Researcher: The target is an Rrf2 family transcriptional regulator from Acanthopleuribacteraceae: MLRLPKSVDYGILILLTLYEADQAETLSALQVARACGLPHQQVAKLLKLLQRRDAVESIRGPRGGYRLKADGAVLSLQQIYDMIEGPLALTECMSDEPCHCRVMENCRLQPYMVAVNQTIEHAFSGITLRQISEKKKPLPPFSDQIGMVV

The starting nanobody, numbered sequentially along its chain, is: QVQLQESGGGLVQAGSSLRLACAATGSLSSIFVVGWYRQAPGKQRGMVAIINPAGGTEYADSVKGRFTISRDNAKNTVYLQMNSLKPEDTATYYCHAYARGYDGGKSTFKRYWGQGTQVTVSS

The predicted pose of the binder on its target:
Amino acid sequence: MLRLPKSVDYGILILLTLYEADQAETLSALQVARACGLPHQQVAKLLKLLQRRDAVESIRGPRGGYRLKADGAVLSLQQIYDMIEGPLALTECMSDEPCHCRVMENCRLQPYMVAVNQTIEHAFSGITLRQISEKKKPLPPFSDQIGMVV
Amino acid sequence: QVQLQESGGGLVQAGSSLRLACAATGSLSSIFVVGWYRQAPGKQRGMVAIINPAGGTEYADSVKGRFTISRDNAKNTVYLQMNSLKPEDTATYYCHAYARGYDGGKSTFKRYWGQGTQVTVSS
Repeated sequence: MLRLPKSVDYGILILLTLYEADQAETLSALQVARACGLPHQQVAKLLKLLQRRDAVESIRGPRGGYRLKADGAVLSLQQIYDMIEGPLALTECMSDEPCHCRVMENCRLQPYMVAVNQTIEHAFSGITLRQISEKKKPLPPFSDQIGMVV
Repeated sequence: QVQLQESGGGLVQAGSSLRLACAATGSLSSIFVVGWYRQAPGKQRGMVAIINPAGGTEYADSVKGRFTISRDNAKNTVYLQMNSLKPEDTATYYCHAYARGYDGGKSTFKRYWGQGTQVTVSS
């Protein structure tokens, strides 16, 4: 079954929480965790990762916390996925890691899985934090996008 | 190594238009966000307009309806069309990119700035 990693789901929710907060305010990891309904330790770990990706900033002091960078509104789900997990790779053969596929040189499936992977990446790149927060419709469904490529 | 080069600034009268261009050189295989920031003397640098590769845009409230950001992927260039310019738009305009790179096979995430181009709007 295809599904997003929990880390990516949590990262999207964390970034949405920061996006919807007042721009003048910062949120602690605990405040973000409460707003998301997520475990504090996982939220803190993901906030540090997102800070290393320079998607959020950390402000020290008693009124400190985390805040989304000014360009965060236009971050897409594809970019958030990439920040947390690296580029989308539906099969082992499309990742940067060594492939253990025994049919790799003549794999009949690879061209079709590359096309599916690209289609999913395209769908994700059309969905931004702002669109989700504003409850706008996502890009057209997978089948509609495939038809448009013709 | 990524370099951003701005062009198209200048001195114009209020109500005029200008088009800024930002050309990127180097390896920008994954640009997350690119856009324009500006800084007037004595003020902090602030966002003006940003765009992602899928065409999602964001504008500062002070420029909505007057400025339009667009991109030409074939030329690796981002444009800022500035219409109905006001004296308050006088500033140094900086191109900015937030991009993924690779170092030792691992993703890195960096921000790049151009040198700036001056826009001066006289009354």

Modeller: Every structure and effect discussed here is computed, not measured.

Researcher: The binder's Arg111, in CDR3, forms salt bridges with the target's Asp54 and Asp71 and hydrogen-bonds to the Asp54 backbone, though it lies near the like-charged Lys69. What happens to affinity with R111Y?

Modeller: Predicted affinity falls sharply, and no convincing complex emerges. Tyrosine has no positive charge to offer the two aspartates, which probably explains it.

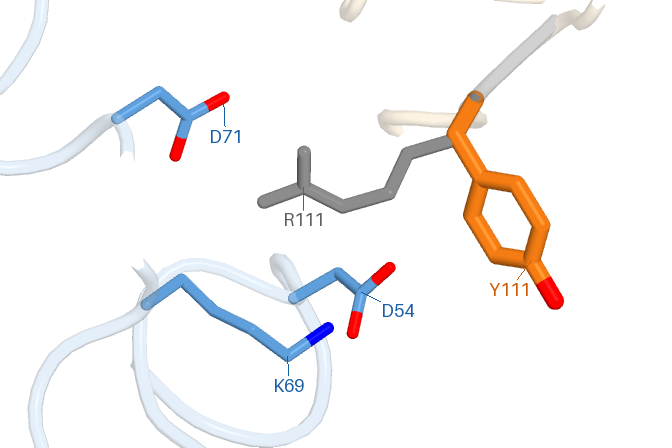
R111Y laid onto the earlier pose near Asp54, Lys69 and Asp71, with the old side chain gray, the new one orange and target residues blue. Here and below, any dashes link polar atoms that lie close in one sampled model; a bond that most other predictions lack is treated as absent in the text.

Researcher: Phe32, in CDR1, rests against the target's Gln79, Asp82 and Met83, with a backbone hydrogen bond to Gln79. In what direction, if any, would F32Y move binding?

Modeller: Upward, in the prediction, so this variant becomes the incumbent. Tyr32 keeps the Gln79 and Met83 contacts and adds a hydrogen bond to Asp82. The hydroxyl seems to supply a polar partner while the ring goes on packing.

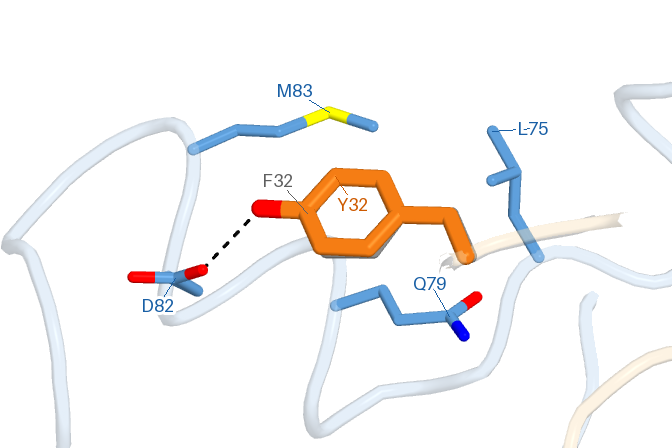
F32Y beside the target's Gln79, Asp82 and Met83.

Researcher: Ser30, also in CDR1, has no consistent contact with the target. Could S30R give a tighter hold?

Modeller: Yes, a tighter hold is predicted, and the substitution is kept. Arg30 forms a salt bridge with the target's Asp82 and lies against Pro87, presumably helped by its reach and charge. The binder's Tyr98 and Arg100 also gain hydrogen bonds to the backbones of Ala55 and Asp82, respectively.

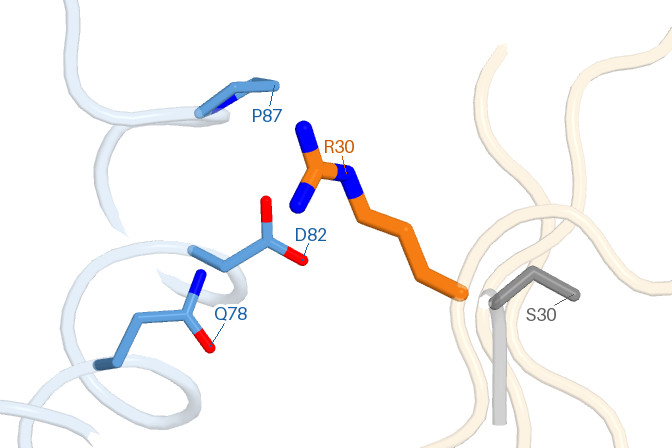
S30R with the target's Gln78, Asp82 and Pro87.

Researcher: Tyr32 now touches the target's Gln79, Asp82 and Met83. What does Y32R do to affinity?

Modeller: Computed affinity drops steeply, with no reliable pose. Although Asp82 is acidic, a flexible, charged chain apparently cannot replace the ring's packing.

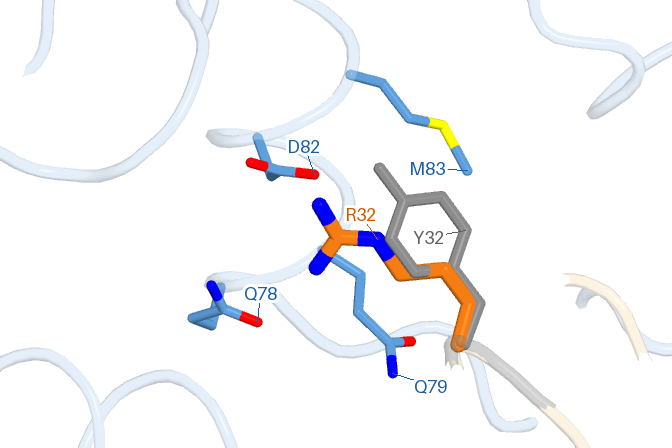
Y32R laid onto the earlier pose near the target's Gln79, Asp82 and Met83.

Researcher: Arg111 pairs with the target's Asp54 and Asp71 and brushes Lys69. Which way would R111D move binding?

Modeller: Far downward, by prediction, leaving no dependable complex. Aspartate could complement the lysine, but would likely be repelled by both acids.

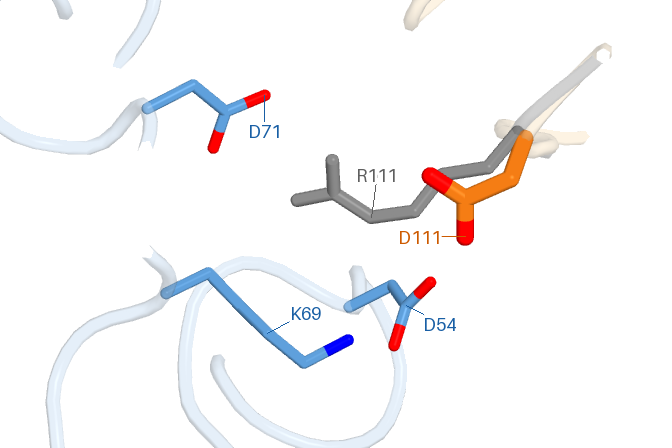
R111D laid onto the earlier pose near the target's Asp54, Lys69 and Asp71.

Researcher: Could Y32D, replacing the ring that meets the target's Gln79, Asp82 and Met83, tighten the hold?

Modeller: No, a much looser hold is expected, and the binder cannot be placed with confidence. Aspartate removes the ring and probably brings negative charge too near Asp82.

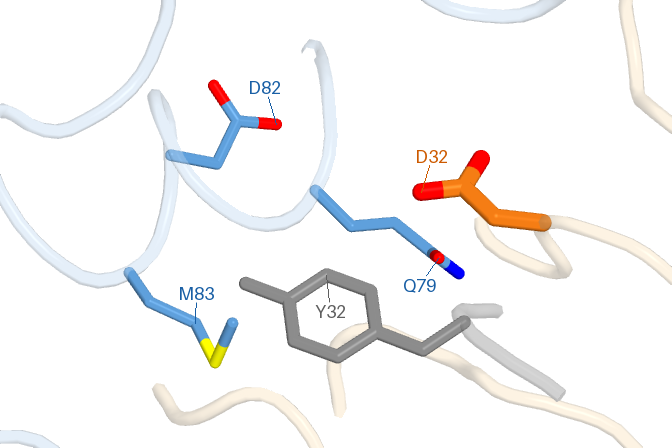
Y32D with the target's Gln79, Asp82 and Met83.

Researcher: Glu58, in CDR2, contacts the target's Ala73 and makes a salt bridge with Arg130. What happens to affinity with E58D?

Modeller: Predicted affinity rises, giving a new incumbent. Asp58 has the same partners, so the contacts don't explain the gain. A shorter acid may hold the salt bridge with less freedom to move.

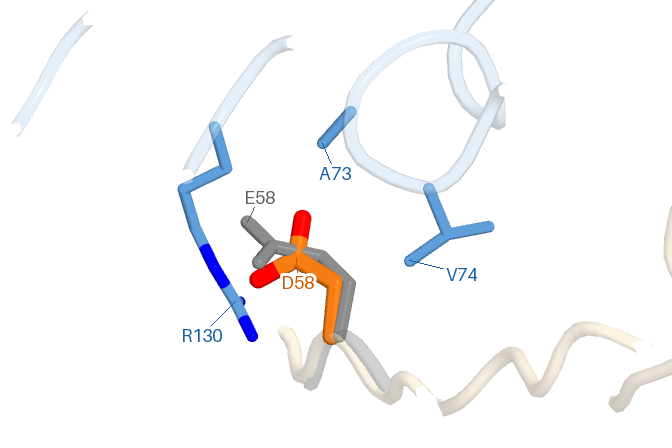
E58D among the target's Ala73, Val74 and Arg130.

Researcher: Tyr32 still packs against the target's Gln79 and Met83 and hydrogen-bonds to Asp82. Where would Y32E take binding?

Modeller: A long way down in the model, with no trustworthy pose. Glutamate reaches farther than aspartate, but likely has the same drawbacks: no ring, and a charge that repels Asp82.

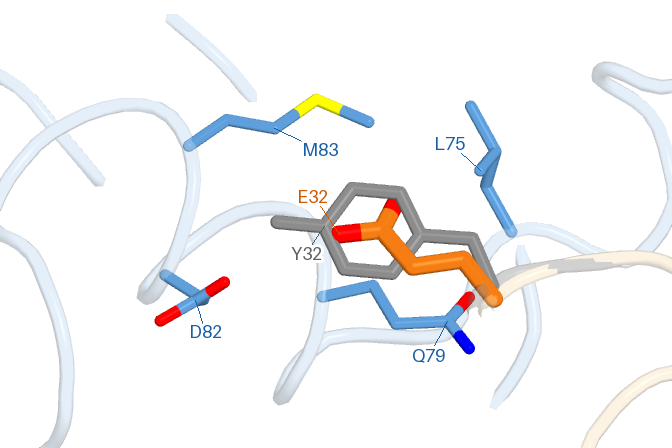
Y32E laid onto the earlier pose near the target's Gln79, Asp82 and Met83.

Researcher: Could Y32F, removing the hydroxyl that bonds to the target's Asp82, give a firmer hold?

Modeller: No, the predicted hold is looser. Phe32 packs against Gln79, Asp82 and Met83 and keeps its backbone bond to Gln79, but the bond to Asp82 is gone. This reversal suggests that the ring sustains the pose and the hydroxyl improves it.

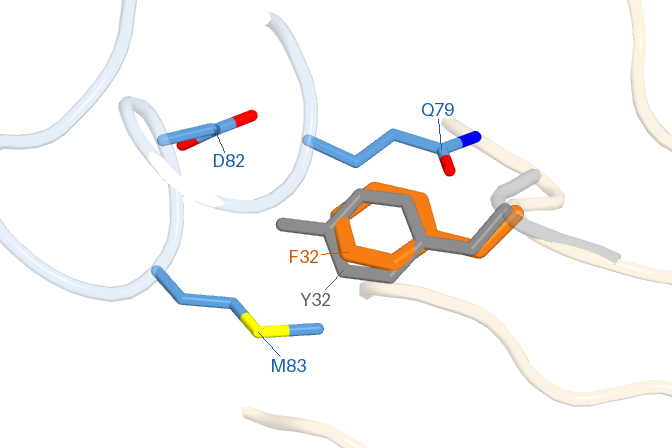
Y32F beside the target's Gln79, Asp82 and Met83.

Researcher: Asp58 sits against the target's Ala73 and pairs with Arg130. How does affinity respond to D58R?

Modeller: Modelled affinity falls heavily. Arg58 still touches Ala73 and finds a hydrogen bond to the target's Ala70 backbone, but the salt bridge disappears, as does the bond from the binder's Tyr98 to Ala55. Facing Arg130 with another positive charge is the likely cost.

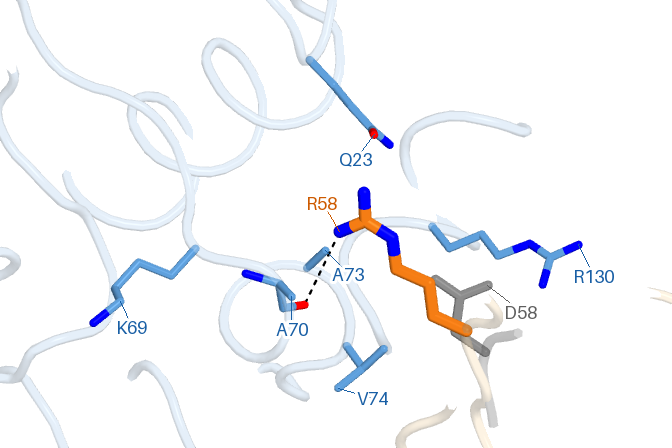
D58R with the target's Ala70, Ala73 and Arg130.

Researcher: Arg111 still bridges the target's Asp54 and Asp71. In what direction would R111H shift binding?

Modeller: Steeply downward, as computed, without a credible pose. Histidine is shorter and mostly neutral at physiological pH, so it probably cannot engage both acids.

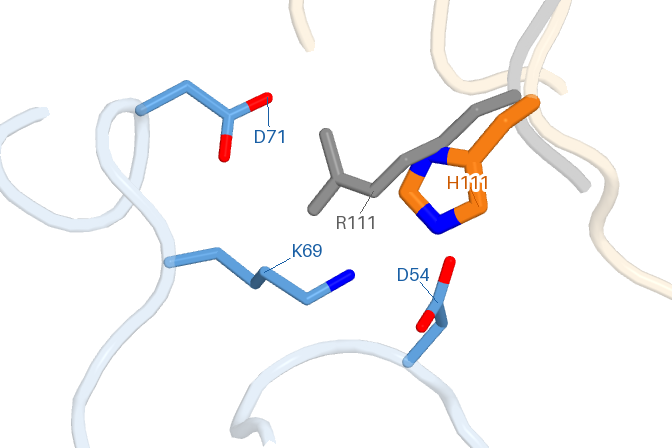
R111H laid onto the earlier pose near the target's Asp54, Lys69 and Asp71.

Researcher: Tyr98, in CDR3, hydrogen-bonds to the backbones of the target's Arg53 and Ala55 and packs against Asp54, Leu75 and Met83. Could Y98R strengthen the hold?

Modeller: No, the expected hold is far weaker, and no clear binding arrangement appears. This partly hydrophobic site seems to suit a ring with a polar tip better than a charged chain.

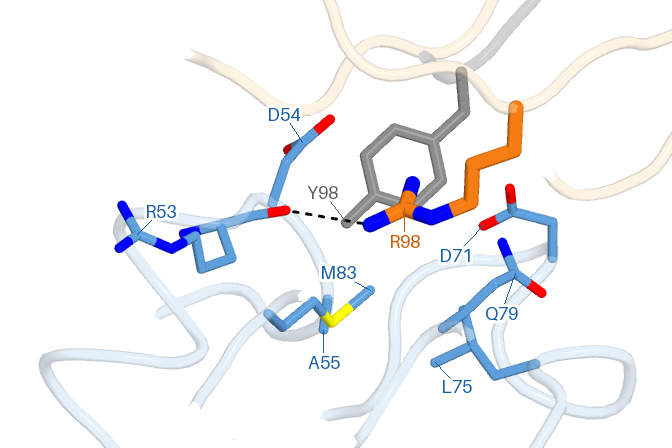
Y98R with the target's Arg53, Asp54, Ala55, Leu75 and Met83.

Researcher: With Asp58 now in the binder, and Arg111 still paired with the target's Asp54 and Asp71, what does R111D do to affinity?

Modeller: Predicted affinity again plunges, and the pose is uncertain. The gain in CDR2 apparently cannot offset placing an acid beside two others.

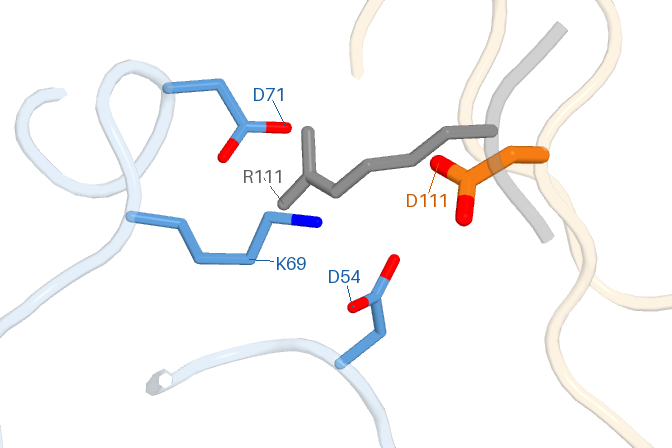
R111D with the target's Asp54, Lys69 and Asp71.

Researcher: Which way would binding go with Y32H, putting a smaller ring where tyrosine meets the target's Gln79, Asp82 and Met83?

Modeller: Sharply downward in the prediction, with no well-defined complex. Since phenylalanine supports a pose, histidine may be too small or too polar for this patch.

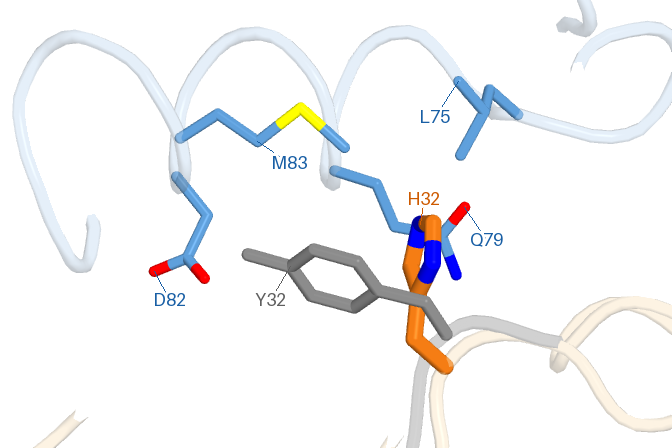
Y32H laid onto the earlier pose near the target's Gln79, Asp82 and Met83.

Researcher: Tyr98 spans the target's Arg53 to Ala55 backbone, Leu75 and Met83. Could Y98S tighten the hold?

Modeller: No, the modelled hold is much looser. The binder docks differently, with Ser98 hydrogen-bonding to the target's Gln79. Serine retains a hydroxyl but presumably lacks the ring's reach and packing surface.

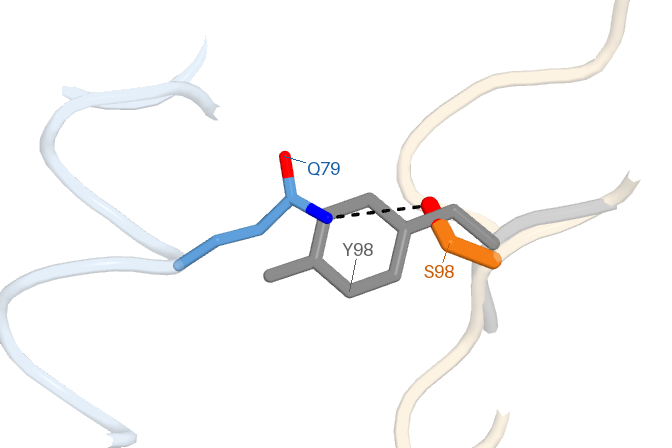
Y98S near the target's Gln79, with the old binder laid onto the new pose.

Researcher: The binder's Ala54, in CDR2, only grazes the target's Ser125. What happens to affinity with A54K?

Modeller: Computed affinity falls, although Lys54 packs against Ser125 and hydrogen-bonds to the target's His122. Those contacts don't explain the loss; restraining a long, charged side chain may cost more than they return.

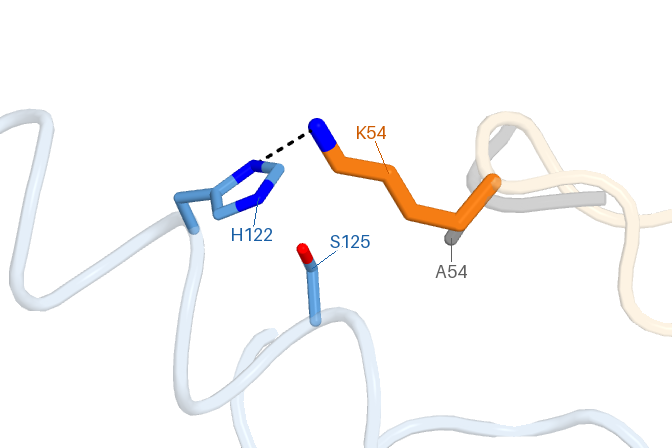
A54K with the target's His122 and Ser125.

Researcher: The binder's Pro53, next door, makes only glancing contact with the target's Gln79. In what direction would P53N move binding?

Modeller: Upward, by prediction, and it is carried forward. Asn53 hydrogen-bonds to the target's Gln78, which proline's side chain cannot do. Elsewhere in the binder, Tyr32 gains contact with Gln78, Ala54 settles against Ser125, and Tyr98 bonds to the target's Asp54 backbone. Tyr32 loses its Met83 contact and backbone bond to Gln79, and Val33 leaves the target's Asp71. The benefit may reflect both the new bond and this resettling.

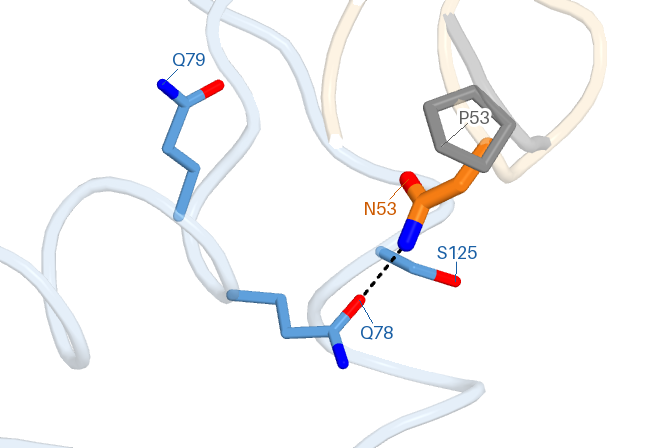
P53N with the target's Gln78, Gln79 and Ser125.

Researcher: Which design is best overall?

Modeller: The one carrying S30R/F32Y/P53N/E58D, which has a confidently modelled interface and is predicted to bind far better than the start: QVQLQESGGGLVQAGSSLRLACAATGSLSRIYVVGWYRQAPGKQRGMVAIINNAGGTDYADSVKGRFTISRDNAKNTVYLQMNSLKPEDTATYYCHAYARGYDGGKSTFKRYWGQGTQVTVSS

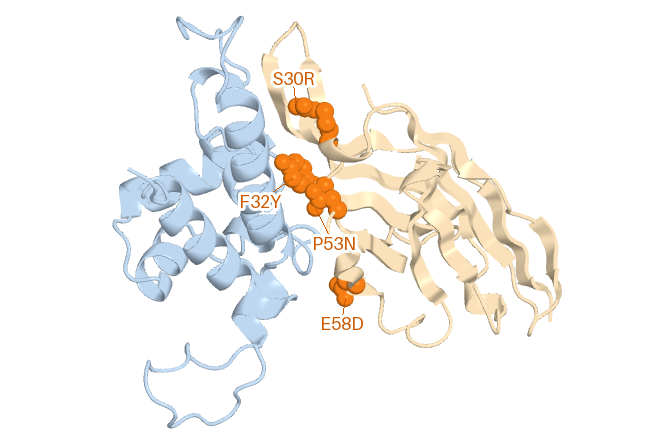
The final complex, with the target pale blue, the binder pale orange and side chains that differ from the start shown as orange spheres.

Researcher: What does this target want from a binder?

Modeller: The predictions favor complementary charges around two aromatic anchors. Binder position 111 suits arginine, facing the target's Asp54 and Asp71, while position 58 suits an acid, preferably aspartate, facing Arg130. Tyrosine is favored at 32, beside the target's Gln79 and Asp82, and at 98, against the Arg53 to Ala55 backbone and Leu75.

Asparagine at binder position 53 adds a bond to Gln78. Arginine at 30 helps when introduced, though its contacts do not persist in the final model. The binder's Val33, Ile50 and Asn52 cover the target's Val74, Arg100 pairs with Asp82, and Phe109 covers Met83, but these positions are untested.

The predictions argue against reversing the charge at binder position 58, giving up arginine at 111, putting smaller or charged residues in place of either tyrosine, and using lysine at 54.